Client: The target is a VOC domain-containing protein from Fundidesulfovibrio: MSAVSLTPNLMVENVHRAAAFWCGLLGFTFRMGVDSARGFHQALDPGADLVYAQFVSGSCEVMVQRRDSLGGELPLLAGRPTGGAFTLYLQVDDLEALHARLKDAVTTVKGPETAFYGMREWYVTDPDGTVVCLAQPAGA

The starting nanobody, numbered sequentially, is: QVQLVESGGGLVQVGGSLRLSCVVSGSISIYDIMGWYRQAPGKRREMVADIYVDGDADYAGSVKGRFTISRDNAKKTSYLQMNNVKPEDTGVYYCRLLGLDAYWGQGTQVTVSS

The predicted pose of the binder on its target:
């Protein structure tokens, strides 16, 4: 028996704000969202009260869920700060271009720098404090 | 081509109010973040406020509670309502549109006098 897939579901305070980061800045595609009335959305609707969304880029997927929805389903999470104690490691196809465009628009935690294992790495936070490592093989 | 045009700047007395407008011409993505930034003489440009497509907003601590950003998605316009202005609010105010690309307006001068 083996795993089929793994997708992070990030607690967020606002789904539209998360979409601005993942889709607007990182170029993911909004695949679908769910509003507070259990309505399904195949495009981002500025007026919808969204509690959940899926963002995709190639084989990569990230889900986001608003605190009240996720905390309602999983009370253990309701009082935790967003962002968590983990990082997301996201390999990208042109880290230097991405850094040049975004360095003044997002919060840098660390880098860009080359790790001893040969990866160029730039750690940023999303609007909810999630740490994302944008990475590329050095010399790529 | 995307262009941003600010308006509404000028002279305002300490404690007064002023409303800035920024109109975007050209295509805009629903993911784009609209914002207002400012630059005082001899200082670097700093964030004042950002607003998302649903109207949620983030503010610099120095303006929180005094300034309000809003946007009209149909008019592709953002507004900055500046209340209870202080001398340190003097500077050139720039609107910004940020997504896969970043666009800036030409800037509008706000001068707070006593």
């Amino acid at each position: 028996m083996s795993a089929v897939s793994l997708t992070p579901n990030l607690m967020v305070e606002n789904v539209h704000r998360a979409a601005a980061f993942w889709c607007g800045l990182l170029g993911f595609t909004f695949r679908m969202g769910v509003d507070s009335a259990r309505g399904f959305h195949q495009a981002l609707d500025p007026g919808a009260d969204l509690v959940y969304a899926q963002f995709v880029s190639g084989s990569c997927e990230v889900m986001v869920q608003r605190r009240d929805s996720l905390g309602g389903e999983l009370p253990l999470l309701a009082g935790r700060p967003t962002g968590g104690a983990f990082t997301l490691y996201l390999q990208v196809d042109d880290l230097e271009a991405l850094h040049a465009r975004l360095k003044d628009a997002v919060t840098t935690v660390k880098g860009p720098e080359t790790a001893f294992y040969g990866m160029r790495e730039w750690y940023v936070t999303d609007p909810d404090g999630t740490v994302v490592c944008l990475a590329q093989p050095a010399g790529a | 081509q995307v262009q941003l045009v600010e308006s509404g700047g000028g002279l305002v007395q300490v404690g007064g109010s002023l409303r800035l407008s920024c109109v975007v011409s050209g295509s805009i993505s629903i993911y784009d973040i609209m914002g207002w930034y400012r630059q005082a003489p001899g200082k670097r440009r700093e964030m004042v406020a950002d607003i998302y497509v649903d109207g949620d907003a983030d503010y610099a601590g120095s303006v929180k509670g005094r300034f309000t950003i809003s946007r009209d998605n149909a008019k592709k316009t953002s507004y900055l309502q500046m209340n209870n202005v202080k001398p340190e609010d003097t500077g050139v105010y720039y609107c910004r549109l940020l997504g896969l690309d970043a666009y800036w307006g030409q800037g509008t001068q706000v001068t707070v006098s006593s």

Consultant: Every structure and outcome here is a computed prediction, not a measurement.

Client: How do I30W, Y31V and Y52W together affect the nanobody's affinity?

Consultant: Predicted affinity falls sharply. Originally, I30 in CDR1 rests on target L44, Y31 spans target A19, C23, G24, F30 and L44, and Y52 in CDR2 lies against target R17 and A20. The mutant has no reliable pose, and the three mutations cannot be separated.

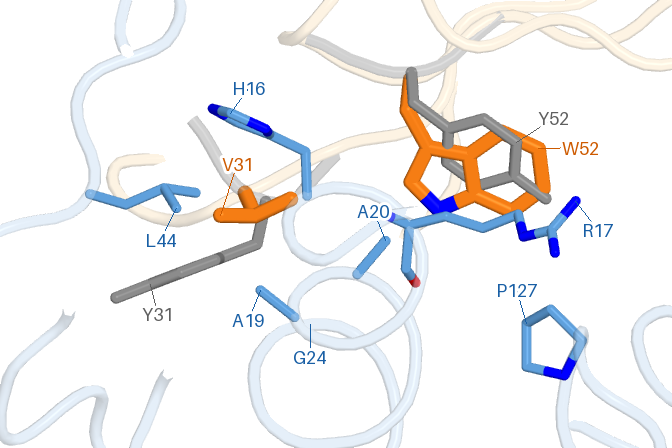
Y31V and Y52W overlaid on the earlier pose near target R17, A20 and L44, with old side chains gray, new ones orange and target residues blue. Throughout, dashed lines are the polar contacts of just the one model drawn; some don't hold up in repeat predictions, and the text doesn't count them.

Client: Does D54H represent an improvement in binding?

Consultant: No, a predicted regression. D54 in CDR2 hydrogen-bonds to target N14 and leans on H16. Histidine keeps the H16 contact but bonds to the target's P46 backbone instead, while binder V53 loses touch with H16. The new bond apparently cannot compensate.

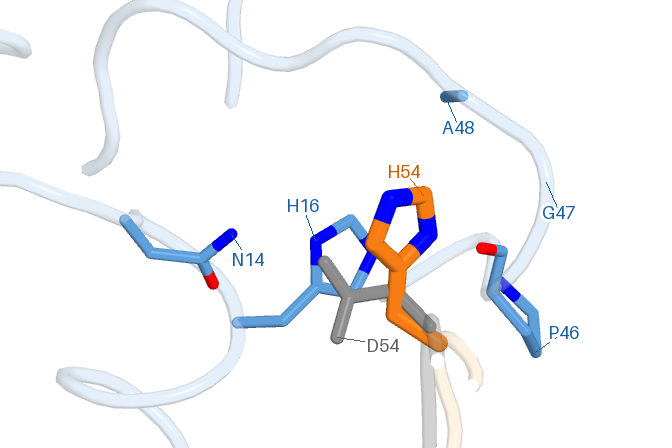
D54H with target N14, H16 and P46.

Client: Can you tell me whether D54K improves or worsens binding?

Consultant: It greatly worsens predicted binding, leaving no dependable pose. A long, positive lysine probably cannot replace the short, hydrogen-bond-accepting aspartate beside target N14 and H16.

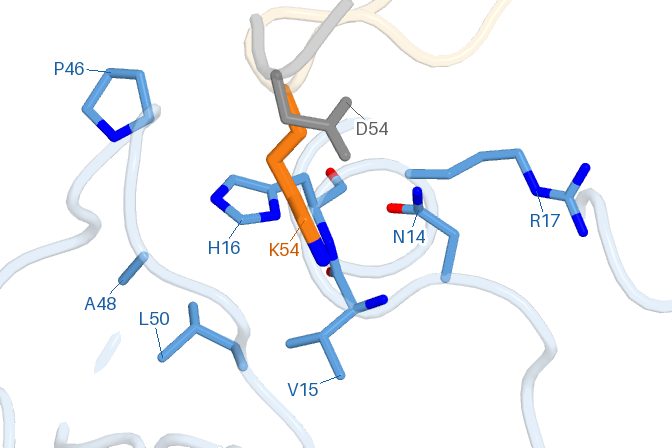
D54K overlaid on the earlier pose near target N14, H16 and R17.

Client: Evaluate the effect of L100Q on affinity.

Consultant: Predicted affinity increases, making this the best design so far. L100 in CDR3 bonds through its backbone to target G24 and R101. Glutamine keeps the R101 bond and reaches the G24 backbone with its side chain instead, which may help, although binder G99 loses its bond to R101.

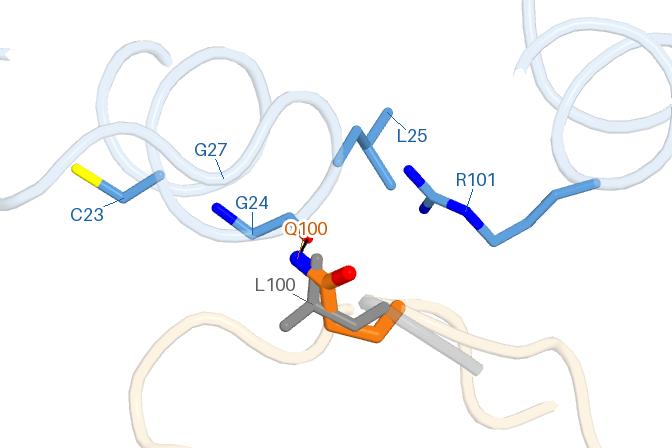
L100Q with target G24, L25 and R101.

Client: Is adding I30V, I33T and A102V an improvement?

Consultant: Yes, a predicted improvement, and all three carry forward. V30 touches target P46 as well as L44, T33 only grazes the target's A20 where isoleucine sat against it, and V102 in CDR3 newly brushes target R101. Binder D56 gains a hydrogen bond to target N14, and G99 recovers its bond. No single mutation can be credited.

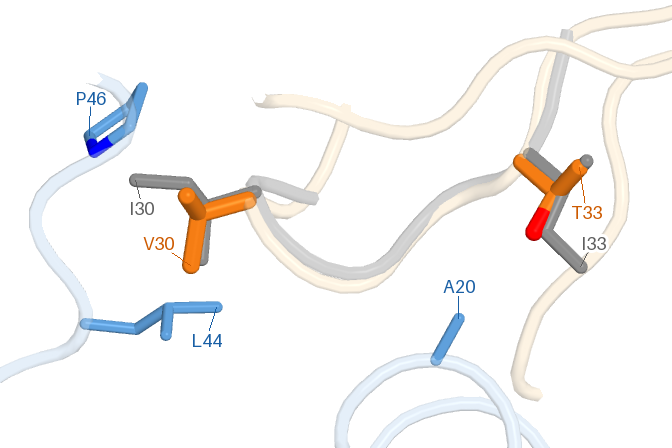
I30V and I33T with target A20, L44 and P46.

Client: Does D56W improve or worsen binding?

Consultant: It improves predicted binding and joins the best design so far. This CDR2 position gives up its hydrogen bond to target N14 but now covers both E13 and N14, while binder D58 settles against target R17. A broad ring may suit this loop better than a negative charge near E13.

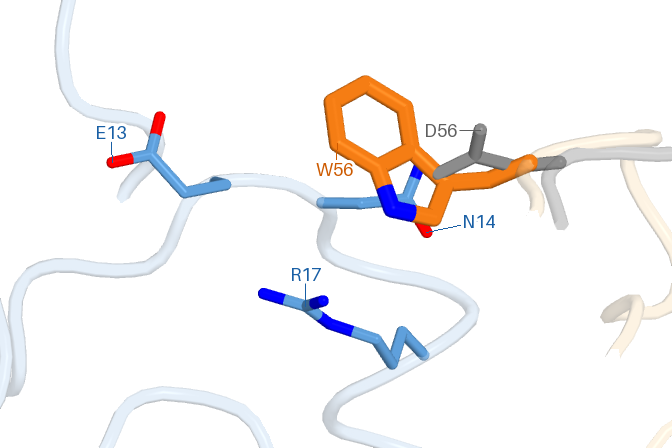
D56W with target E13, N14 and R17.

Client: What does G99N do to affinity?

Consultant: It has no discernible predicted effect, so G99 stays. By now this CDR3 glycine only skims target G24, L25 and R101. Asparagine skims target G24, L25 and L102, adding nothing firm.

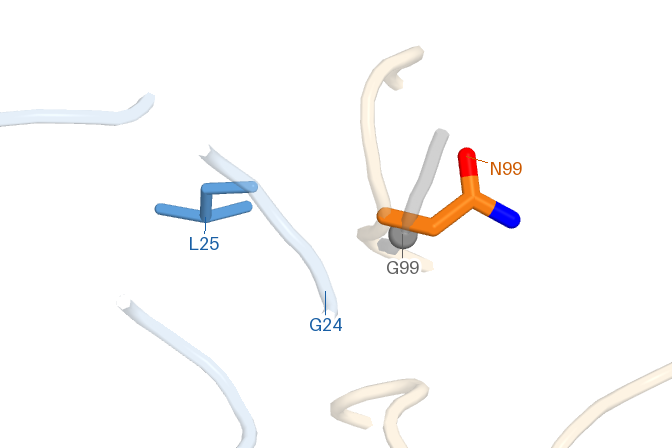
G99N with target G24 and L25.

Client: Does V53I represent an improvement?

Consultant: No, modelled binding is neither better nor worse, so V53 stays. Both side chains sit against target H16 and P46, though binder V30 loses its P46 contact. The extra carbon seems tolerated without benefit.

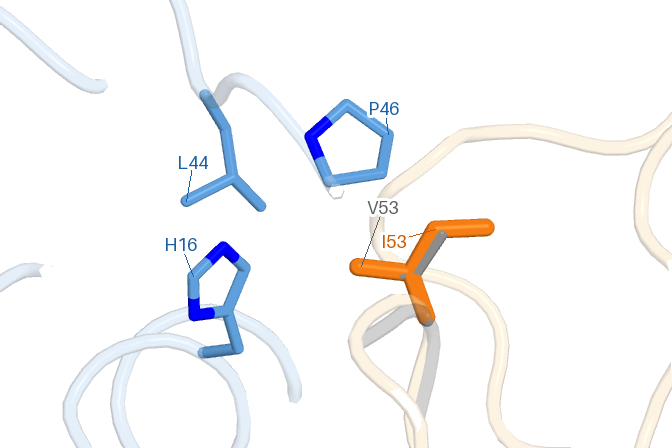
V53I with target H16, L44 and P46.

Client: Do W56D, Q100L and V102L together improve or worsen binding?

Consultant: They worsen predicted binding. D56 trades the ring's coverage of target E13 and N14 for a hydrogen bond to N14. L100 regains its backbone bond to target G24, and binder L102, like valine, only brushes target R101. Binder V30 slips off target P46, and D58 packs less against R17. Losing tryptophan is a plausible cause, but it is not isolated.

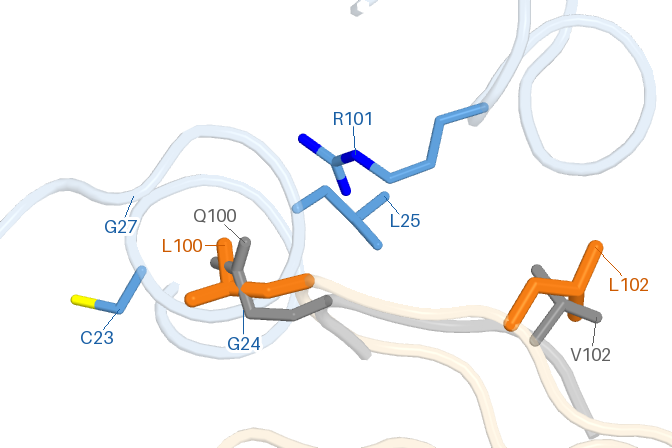
Q100L and V102L with target G24, L25 and R101.

Client: Evaluate Y31N, D54K and Q100W together.

Consultant: Predicted affinity decreases steeply, and no credible pose emerges. The mutations replace Y31's broad packing surface, D54's hydrogen bonds, now to both target N14 and H16, and Q100, whose backbone bonds to target R101. D54K was very damaging alone, so it may be enough to explain this.

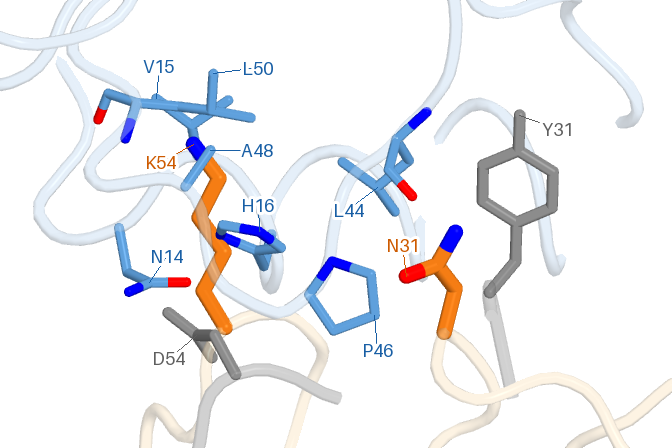
Y31N and D54K overlaid on the earlier pose near target N14, H16 and L44.

Client: Is the combination of Y31I, V53I and D54S an improvement?

Consultant: No, a large predicted regression, again without a trustworthy pose. V53I was neutral alone, so suspicion falls on removing the tyrosine ring from the patch around target C23 and F30, removing the carboxylate beside target N14 and H16, or both.

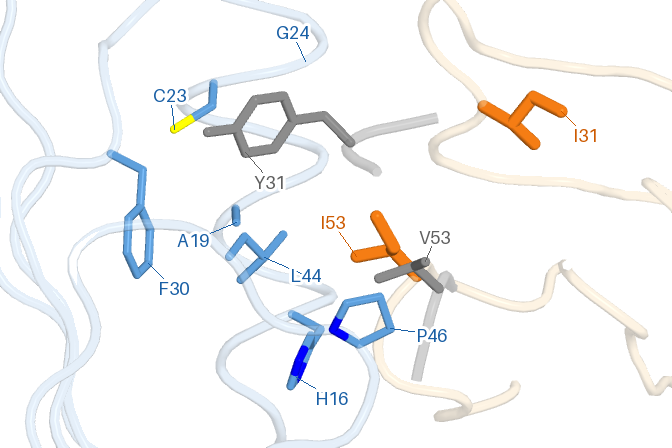
Y31I and V53I overlaid on the earlier pose near target H16, C23, F30 and P46.

Client: Can you tell me whether V30I, T33I and W56D improve or worsen binding?

Consultant: They worsen it greatly in the prediction. I30 keeps target L44 but loses P46, and I33 rests on target A20 again. D56 merely grazes target N14 and R17, leaving E13, and binder D58 packs less against R17. These reversals undo parts of two earlier gains, and their shares are unknown.

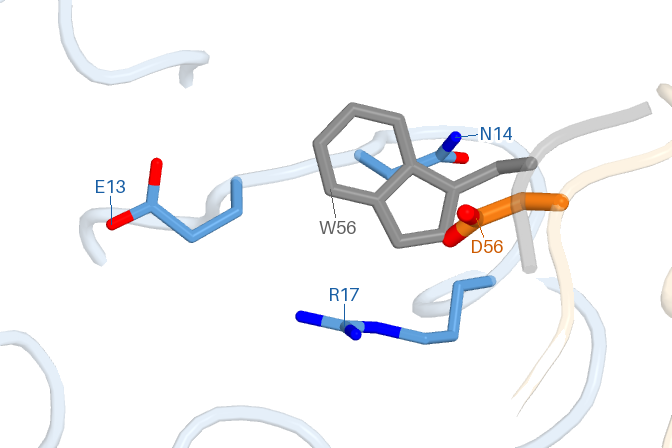
W56D with target E13, N14 and R17.

Client: How does Y31I alone affect affinity?

Consultant: Predicted affinity drops sharply. Isoleucine holds none of tyrosine's contacts, and the pose shifts. Binder V30 leaves target L44 and P46, and D54 loses its bond to H16. New contacts do not compensate: binder L98 with target A20, binder W104 with target D104, and a salt bridge from binder D101 to target R101. Tyrosine's ring seems to anchor the pose in a way greasiness alone cannot.

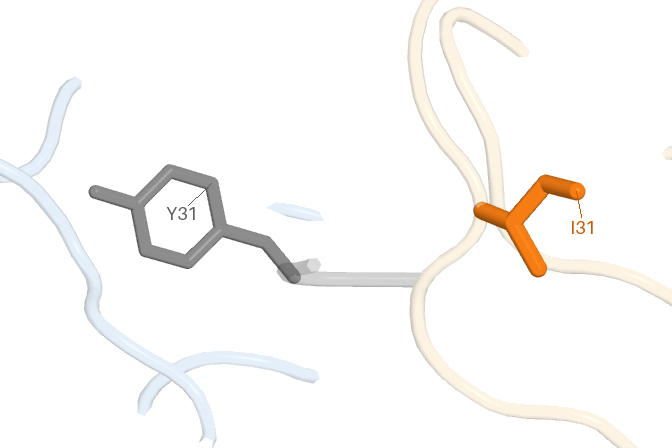
Y31I, with the old binder overlaid on the new pose and no target residue close enough to draw.

Client: Does Q100L alone represent an improvement?

Consultant: No, predicted binding is about the same, so Q100 stays. Both residues bond to target R101 through their backbone. Leucine adds a backbone bond to target G24, while binder D58 packs less against target R17. Glutamine no longer shows its G24 side-chain bond in this background, which may explain why its earlier advantage fades.

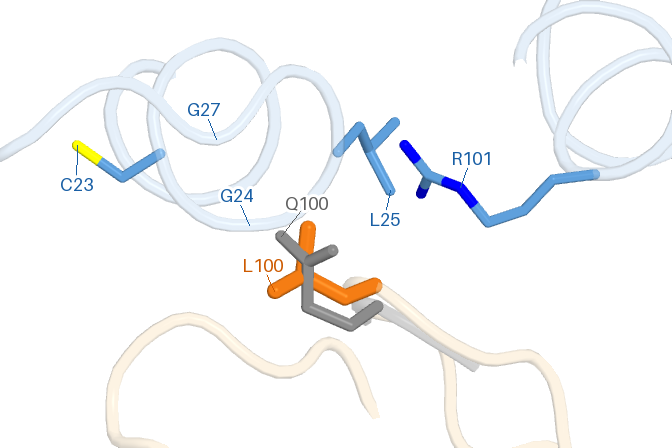
Q100L with target G24, L25 and R101.

Client: Does D58Y improve or worsen binding?

Consultant: It worsens predicted binding considerably. D58 in CDR2 forms a salt bridge with target R17, whereas tyrosine makes no lasting contact, and binder V30 also loses target P46. The charge pairing is probably what matters here.

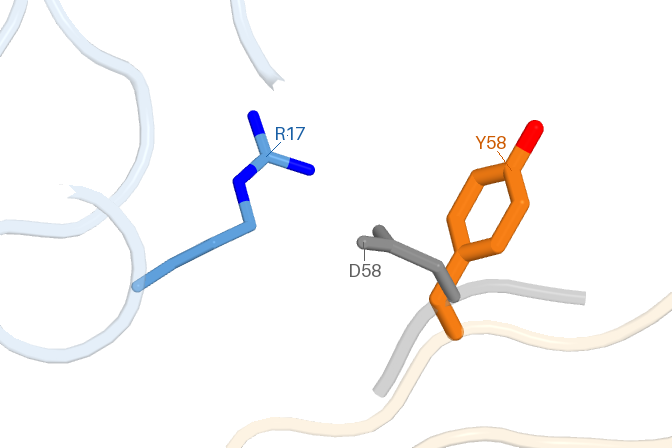
D58Y with target R17.

Client: Evaluate the effect of V102E on affinity.

Consultant: There is no discernible predicted effect, so V102 stays. Valine only brushes target R101, and glutamate, despite its complementary charge, forms no stable contact at all.

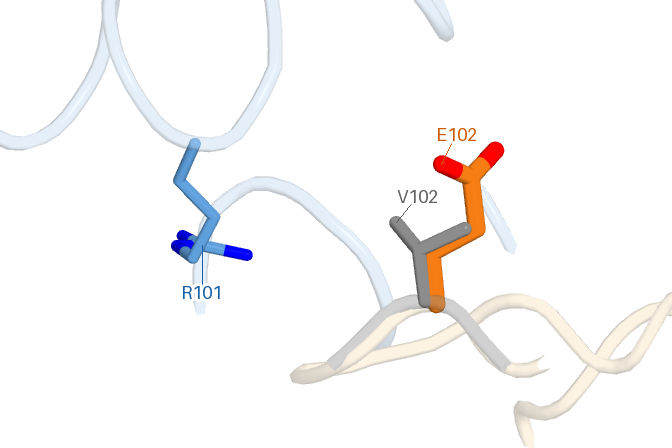
V102E with target R101.

Client: Which design is best overall?

Consultant: The one carrying I30V, I33T, D56W, L100Q and A102V. It has a confidently modelled interface and is predicted to bind far better than the start: QVQLVESGGGLVQVGGSLRLSCVVSGSISVYDTMGWYRQAPGKRREMVADIYVDGWADYAGSVKGRFTISRDNAKKTSYLQMNNVKPEDTGVYYCRLLGQDVYWGQGTQVTVSS

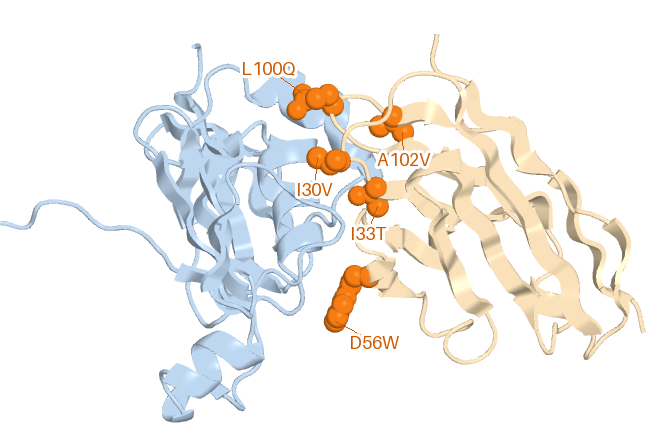
The final complex, with the target pale blue, the binder pale orange and side chains that differ from the start as orange spheres.

Client: What does this target want from a binder?

Consultant: The predictions favor tyrosine at binder position 31, spread across target A19, C23, G24, F30 and L44, and aspartates at 54, bonding to target N14 and H16, and at 58, pairing with target R17. They also favor tryptophan at 56, over target E13 and N14.

Around these, compact hydrophobic residues at binder positions 30 and 53 meet target L44, P46 and H16. Binder Y52 lies on target R17 and A20, and L98 on target L25 and A105, though neither is tested alone. Position 100 bonds to target R101 through its backbone and finally accepts glutamine or leucine, while the single mutations at 99 and 102 change little.

The predictions argue against smaller side chains at 31, histidine or lysine at 54, returning to aspartate at 56, and giving up the negative charge at 58.